The target is an XRE family transcriptional regulator from Actinomycetes.

Target sequence: MDTVAAPKRAWLKAYRDAVSLPVTTLVAELRDLLGARLVAYLGSVKETRAVRQWADGSREPSAATVTRLRDAYQIAVLLAAQEPRGVVQAWFQGMNPELDDVSPARLLREGPREDAGRRVSAAARSFAATGQ

Starting binder sequence: MIFSKEFFKLEKYVNWRIREIKKNKELRKPLFYVLIKQVKILSKKAGLSKEETNELIKIVRKASE

This is the structural model for those sequences.
């Protein structure tokens, strides 16, 4: 009996994909959703060339970078199911008062590891649940 | 409700985003979309009624033009 609201099932699907996709596929899809510059920022690299190399497999990101990108992927995919990419990108990059006035992208990149993913995910669920 | 901490957060965010919209005219549509959803989230936390929130949205829309 599946009476769980569709948003809850969408979050579970995004989580499953985030943990199971090969890094190359995950980066390629994240780049399509967020653009190469934002993915580079999330991955703590200055040049988008690194993002291309992660996507094609010629360069491996660090384990910490992979973890951040998987967190970002889960959130980006869930939002993109409901919102155009421009909205998703604007949300990731803009200061968020629920996150103490830092952007979701900055918190994922620089925040306390276990706390950042949880907090950004909660803000994303709040955004996704709020009607226009 | 009197000026709560949550209301000051809402005001600060609105003013910041309106400035960003005016500086980034090419991105106005997605930035405004994010702004309105965030206003609804923050207004609820600040204790505004649905009617007060809708009035604020009208003001924000006009100010961002």
């Amino acid at each position: 009996m599946d009476t769980v609201a569709a948003p809850k099932r969408a979050w579970l699907k995004a989580y499953r994909d985030a943990v199971s996709l090969p890094v190359t596929t995950l980066v390629a899809e994240l780049r399509d959703l967020l653009g190469a510059r934002l993915v580079a920022y999330l991955g703590s690299v200055k040049e988008t060339r690194a993002v291309r190399q992660w996507a094609d497999g010629s360069r491996e990101p660090s384990a910490a970078t992979v973890t951040r990108l998987r967190d970002a992927y889960q959130i980006a995919v869930l939002l993109a199911a409901q919102e155009p990419r421009g909205v998703v990108q604007a949300w990731f990059q803009g200061m968020n008062p629920e996150l103490d006035d830092v952007s979701p992208a900055r918190l994922l990149r620089e925040g306390p590891r276990e706390d950042a993913g949880r907090r950004v995910s909660a803000a994303a669920r709040s955004f996704a649940a709020t009607g226009q | 409700m009197i000026f709560s901490k949550e209301f000051f957060k809402l005001e600060k965010y609105v003013n910041w985003r309106i400035r960003e919209i005016k500086k980034n005219k090419e991105l106005r549509k997605p930035l405004f979309y994010v702004l309105i959803k965030q206003v609804k989230i923050l207004s609820k936390k600040a204790g505004l009624s649905k009617e007060e929130t809708n009035e604020l949205i009208k003001i924000v829309r006009k100010a961002s033009e």

All structures and binding effects here come from computed models of the complex, not from measurements.

Round 1. What happens when the starting binder receives R17I in its first helix and I41V in its second?

Result: The pair is predicted to destabilize the complex and is dropped. Binder Arg17 grazes target Ala90 and Gly94, whereas isoleucine finds no steady partner. The shorter Val41 keeps target Ser126 and Thr130 but no longer reaches Glu98. New hydrogen bonds from binder Gln38 to target Trp91 and Asn96 apparently do not compensate.

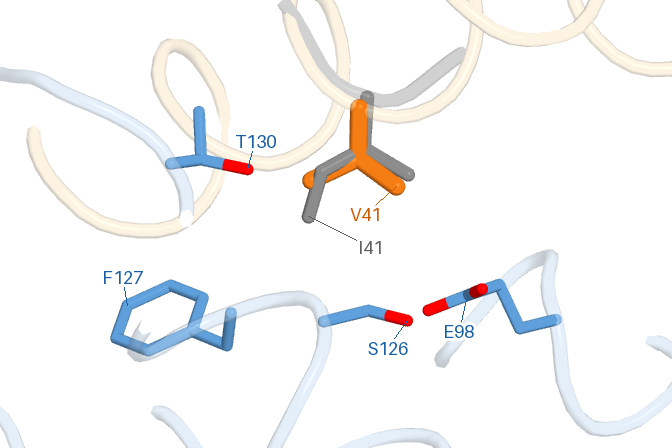
I41V beside target Glu98, Ser126 and Thr130, with the old side chain gray, the new one orange and target residues blue. Throughout, dashed lines are the polar contacts of just the one model drawn; the text counts only contacts that most of the models share.

Round 2. How do L31G and V34L, both in the second helix, compare with the parent sequence?

Result: Predicted stability is about the same, so the parent sequence stays. Binder Leu34 meets the same nonpolar patch as valine: target Val87, Ala90, Trp91 and Phe127. Gly31 gives up only a faint contact with target Ala90. The patch seems able to accept a slightly larger aliphatic side chain.

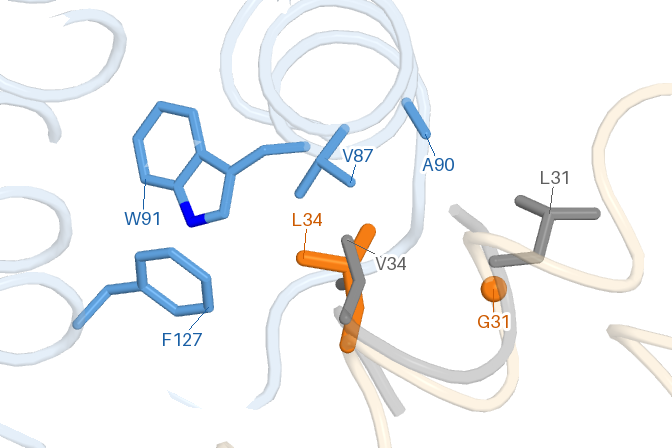
V34L and L31G with target Val87, Ala90, Trp91 and Phe127.

Round 3. What about K9L in the first helix together with V34F?

Result: These edits are predicted to destabilize the complex greatly and are discarded. Binder Lys9 only brushes target Pro97, while Val34 sits against the nonpolar patch. The variant cannot be placed reliably, so its contacts are unknown, but a rigid phenyl ring may crowd that patch.

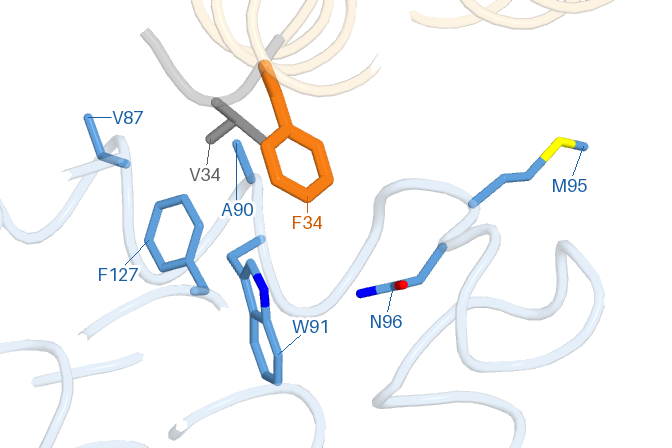
V34F among target Val87, Ala90, Trp91 and Phe127.

Round 4. And if V34F is paired with W16M in the first helix?

Result: The models predict a less stable complex, and neither edit is kept. Methionine replaces the broad ring that binder Trp16 lays against target Gly94 and Met95, and the binding arrangement becomes uncertain. Phe34 is a shared suspect with the previous round, although it is never tested alone.

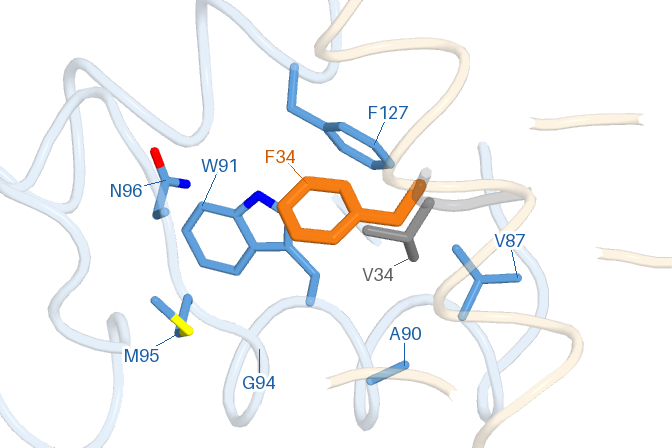
V34F with target Trp91, Gly94, Met95 and Phe127.

Round 5. What do R17E and V34G do?

Result: Strong destabilization is predicted, leaving the parent sequence in place. Glutamate reverses the charge at binder position 17, and glycine removes the side chain that meets target Trp91 and Phe127. No dependable arrangement emerges. Lost nonpolar contact and a more flexible helix are plausible causes.

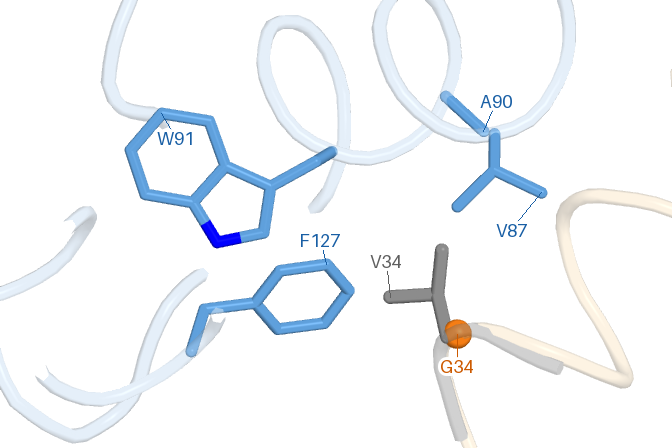
V34G opposite target Val87, Ala90, Trp91 and Phe127.

Round 6. How does the binder fare with K9Y and L31P?

Result: This combination is expected to destabilize the complex and is set aside. Binder Lys9 and Leu31 only skim target Pro97 and Ala90, respectively, and the variant's placement is too doubtful to interpret. Proline lacks a backbone amide hydrogen and might disturb the second helix.

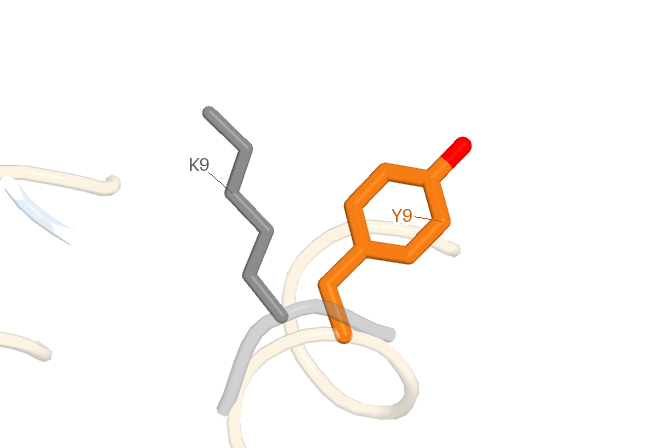
K9Y superimposed on the parent's bound position, with no target residue near enough to draw.

Round 7. What follows from K37W and Q38W in the second helix?

Result: The complex is predicted to be much less stable, so both are rejected. Binder Lys37 forms a salt bridge with target Glu83 and hydrogen bonds to the backbone of Phe127 and Thr130, while binder Gln38 makes only glancing contacts. The variant has no trustworthy fit. Tryptophan cannot supply the charge, and two large rings may be hard to accommodate.

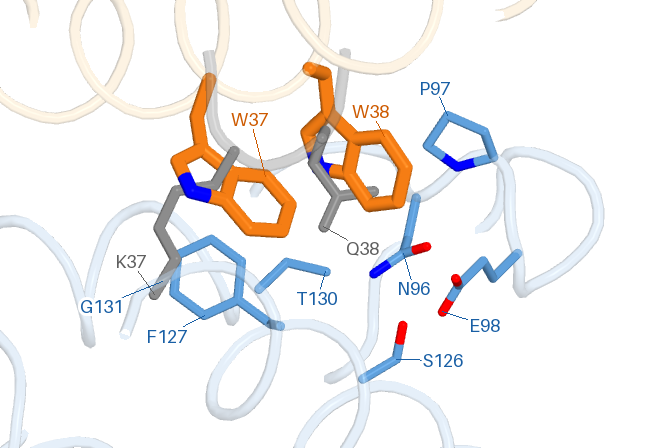
K37W and Q38W near target Pro97, Glu98, Phe127 and Thr130.

Round 8. What is the effect of P30N and F32L, early in the second helix?

Result: They are predicted to stabilize the complex, and this variant becomes the parent sequence. Binder Asn30 rests on target Gly86 and Val87 just as proline does, and position 32 has no steady target contact with either side chain. Binder Val34 even loses target Val87, so the contacts do not explain the gain.

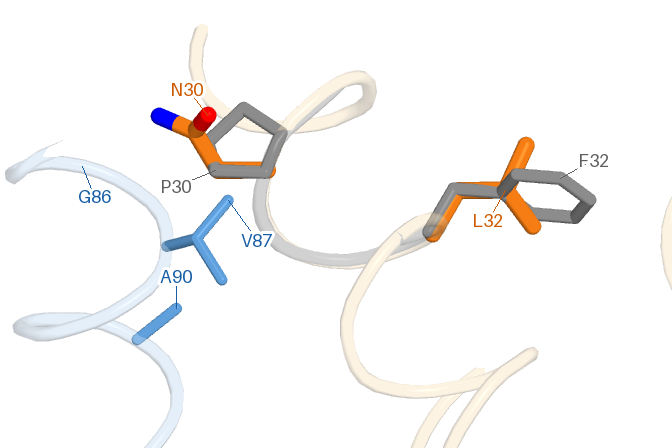
P30N and F32L with target Gly86, Val87 and Ala90.

Round 9. How does the new parent sequence respond to R17I and N30K?

Result: A large loss of stability is predicted, and the edits are dropped. Binder Arg17 lightly touches target Ala90, Gly94 and Met95, and Asn30 lies against target Gly86 and Val87. Their replacements cannot be located with confidence. R17I also appears in round 1, but either edit could be responsible here.

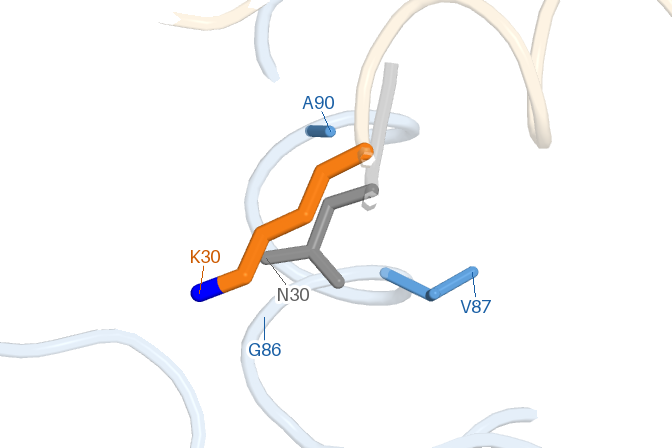
N30K beside target Gly86, Val87 and Ala90.

Round 10. What if R17I comes with Y33E in the second helix?

Result: Together they are predicted to destabilize the complex severely, and the parent sequence stands. Binder Tyr33 hydrogen bonds to target Glu83 and lies against Val87 and Gln132. The variant's binding mode is unresolved, but glutamate removes the ring and could repel target Glu83.

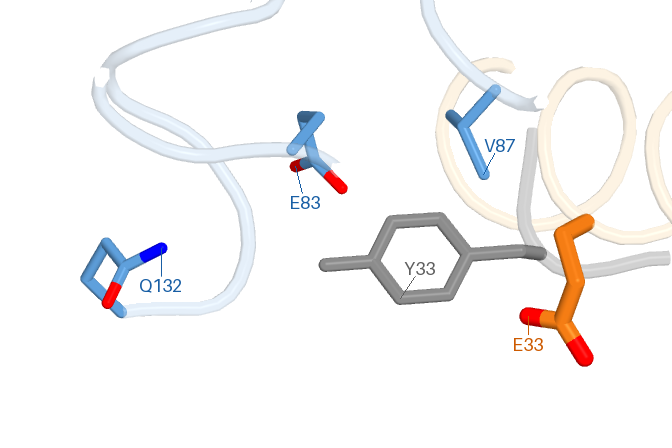
Y33E with target Glu83, Val87 and Gln132.

Round 11. Where do R17H and V34I lead?

Result: The prediction is a destabilized complex, so neither carries forward. Binder His17 settles against target Met95, which arginine only grazes. Ile34 keeps target Ala90, Trp91 and Phe127 and adds Val87, while binder Trp16 loses target Gly94. These contacts offer no clear explanation, and touching more of the target need not mean fitting it better.

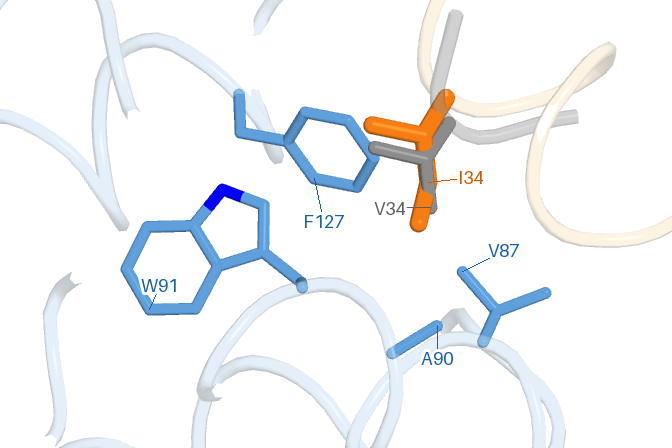
V34I against target Val87, Ala90, Trp91 and Phe127.

Round 12. What happens with K37D and K40T, a helical turn apart?

Result: The edits are predicted to destabilize the complex sharply and are not retained. Binder Lys37 pairs with target Glu83, and Lys40 hydrogen bonds to the backbone of target Gly131 and Gln132. No reliable placement is found for the variant. Aspartate could repel Glu83, and both replacements may be too short to reach the target's backbone.

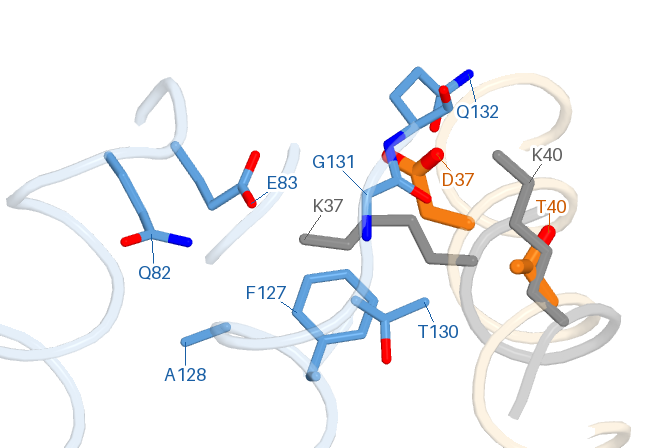
K37D and K40T superimposed on the parent's bound position, near target Glu83, Phe127, Thr130, Gly131 and Gln132.

Round 13. How do V34Y and K37N perform together?

Result: Predicted stability falls steeply, and the parent sequence is unchanged. Tyrosine puts a bulky ring where binder Val34 meets target Ala90, Trp91 and Phe127, and neutral asparagine cannot reproduce the salt bridge to target Glu83. Either could matter, but the variant's model is too uncertain to show new contacts.

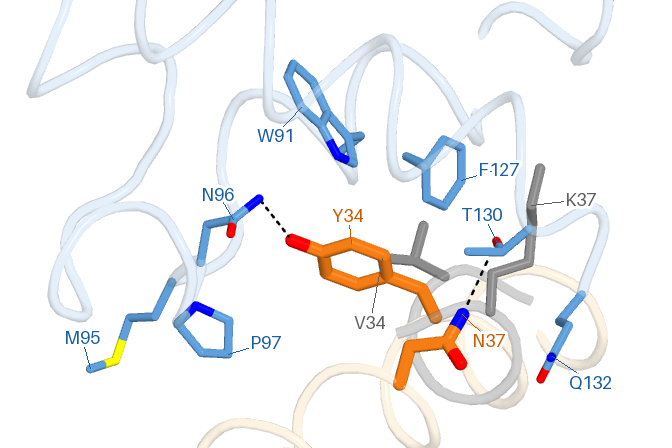
V34Y and K37N near target Trp91, Phe127 and Thr130.

Round 14. What comes of W16K and N30E?

Result: The pair is predicted to stabilize the complex greatly, giving a new parent sequence. Binder Lys16 gives up tryptophan's contacts with target Gly94 and Met95 and only skims Asp101, while binder Glu30 keeps target Gly86 and Val87.

Elsewhere, binder Tyr13 gains packing and a hydrogen bond with target Asp101, which loses its salt bridge to binder Lys12. Binder Arg17 now hydrogen bonds to the backbone of target Met95. Removing the bulky ring may let the first helix settle differently, but neither edit can be credited alone.

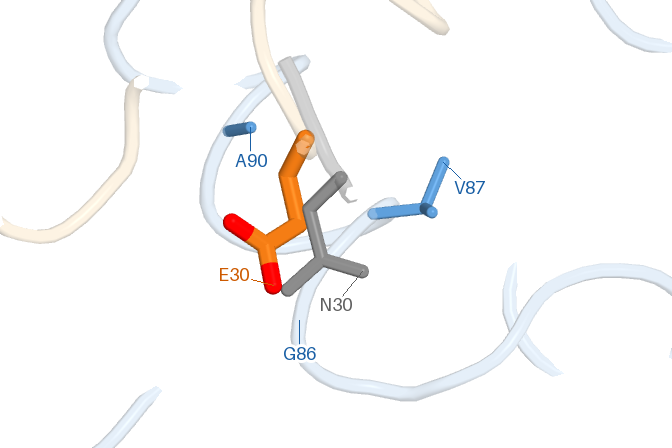
N30E beside target Gly86, Val87 and Ala90.

Round 15. What about L27N, in the loop between the helices, with I41L?

Result: This variant is predicted to destabilize the complex and is passed over. Binder Asn27 turns a faint contact with target Gln93 into a hydrogen bond. Leu41 keeps target Ser126 and Thr130 but loses Glu98, as valine does in round 1. The hydrogen bonds from binder Tyr13 and Arg17 also disappear, and these losses may outweigh the gain.

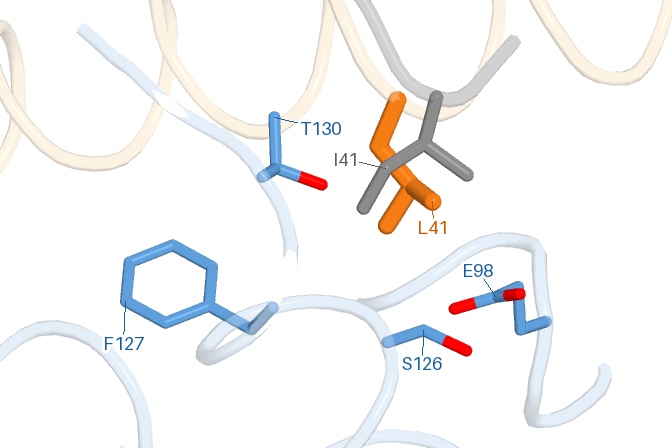
I41L with target Glu98, Ser126, Phe127 and Thr130.

Round 16. How do E30Y and L42V in the second helix affect the complex?

Result: Modelled stability is essentially unchanged, and the parent sequence is kept. Binder Tyr30 lies on target Gly86 and Val87 as glutamate does, and Val42 preserves leucine's contact with target Pro97. A negative charge at position 30 therefore seems unnecessary.

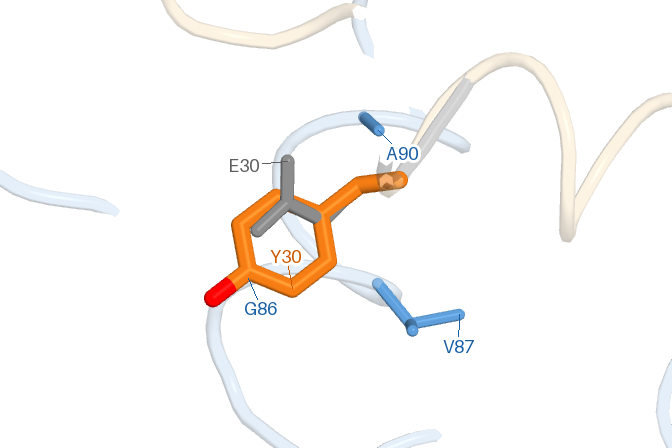
E30Y next to target Gly86, Val87 and Ala90.

Round 17. What do the neighboring edits E30W and L31T bring?

Result: They are predicted to destabilize the complex strongly and are discarded. Binder Trp30 keeps target Gly86 and Val87 and reaches Pro84, but the smaller, more polar Thr31 scarcely meets target Ala90, where leucine packs. Binder Tyr13 and Arg17 again lose their hydrogen bonds, suggesting a shift that added packing on target Met95 cannot offset.

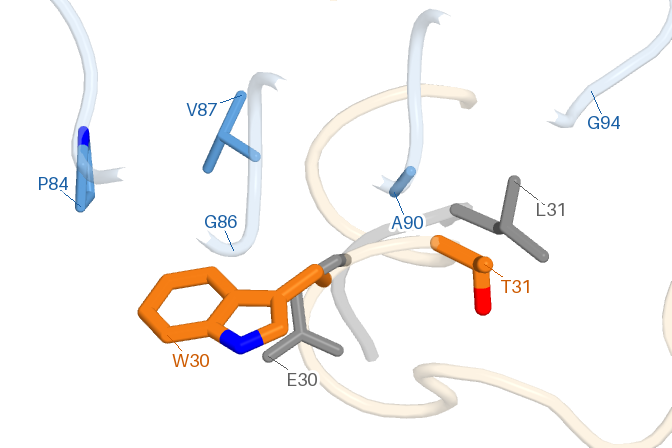
E30W and L31T with target Pro84, Gly86, Val87 and Ala90.

Which design comes out best overall?

The design from round 14 does. It differs from the start by W16K, P30E and F32L, has a confidently modelled interface, and is predicted to form a much more stable complex.

Final binder sequence: MIFSKEFFKLEKYVNKRIREIKKNKELRKELLYVLIKQVKILSKKAGLSKEETNELIKIVRKASE

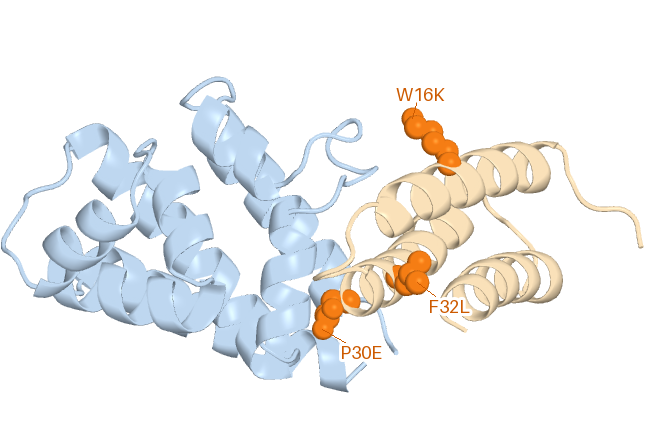
The whole final complex, with the target pale blue, the binder pale orange and side chains that differ from the start as orange spheres.

What does this target want from a binder?

The predictions favor a second helix that combines compact nonpolar packing with long, positively charged side chains. Binder position 34 suits valine against target Ala90, Trp91 and Phe127, with leucine apparently tolerated. Binder Tyr33 and Lys37 engage target Glu83, binder Lys37 and Lys40 hydrogen bond to the target's C-terminal backbone, and binder Lys45 pairs with target Glu98. Binder Ile41 also reaches Glu98, which valine and leucine miss. Aliphatic side chains at binder positions 31 and 42 cover target Ala90 and Pro97, respectively.

In the first helix, the models favor hydrogen bonds from binder Tyr13 to target Asp101 and from binder Arg17 to the backbone of target Met95, seen together with lysine at position 16. Binder position 30 appears to accept glutamate or tyrosine against target Gly86 and Val87.

The predictions argue against glycine or aromatic rings at binder position 34, replacing Lys37 or Arg17, acidic residues facing target Glu83, and proline at binder position 31. Lysine and tryptophan at position 30 are also suspect. Because every round changes two residues, these preferences for single positions remain inferences.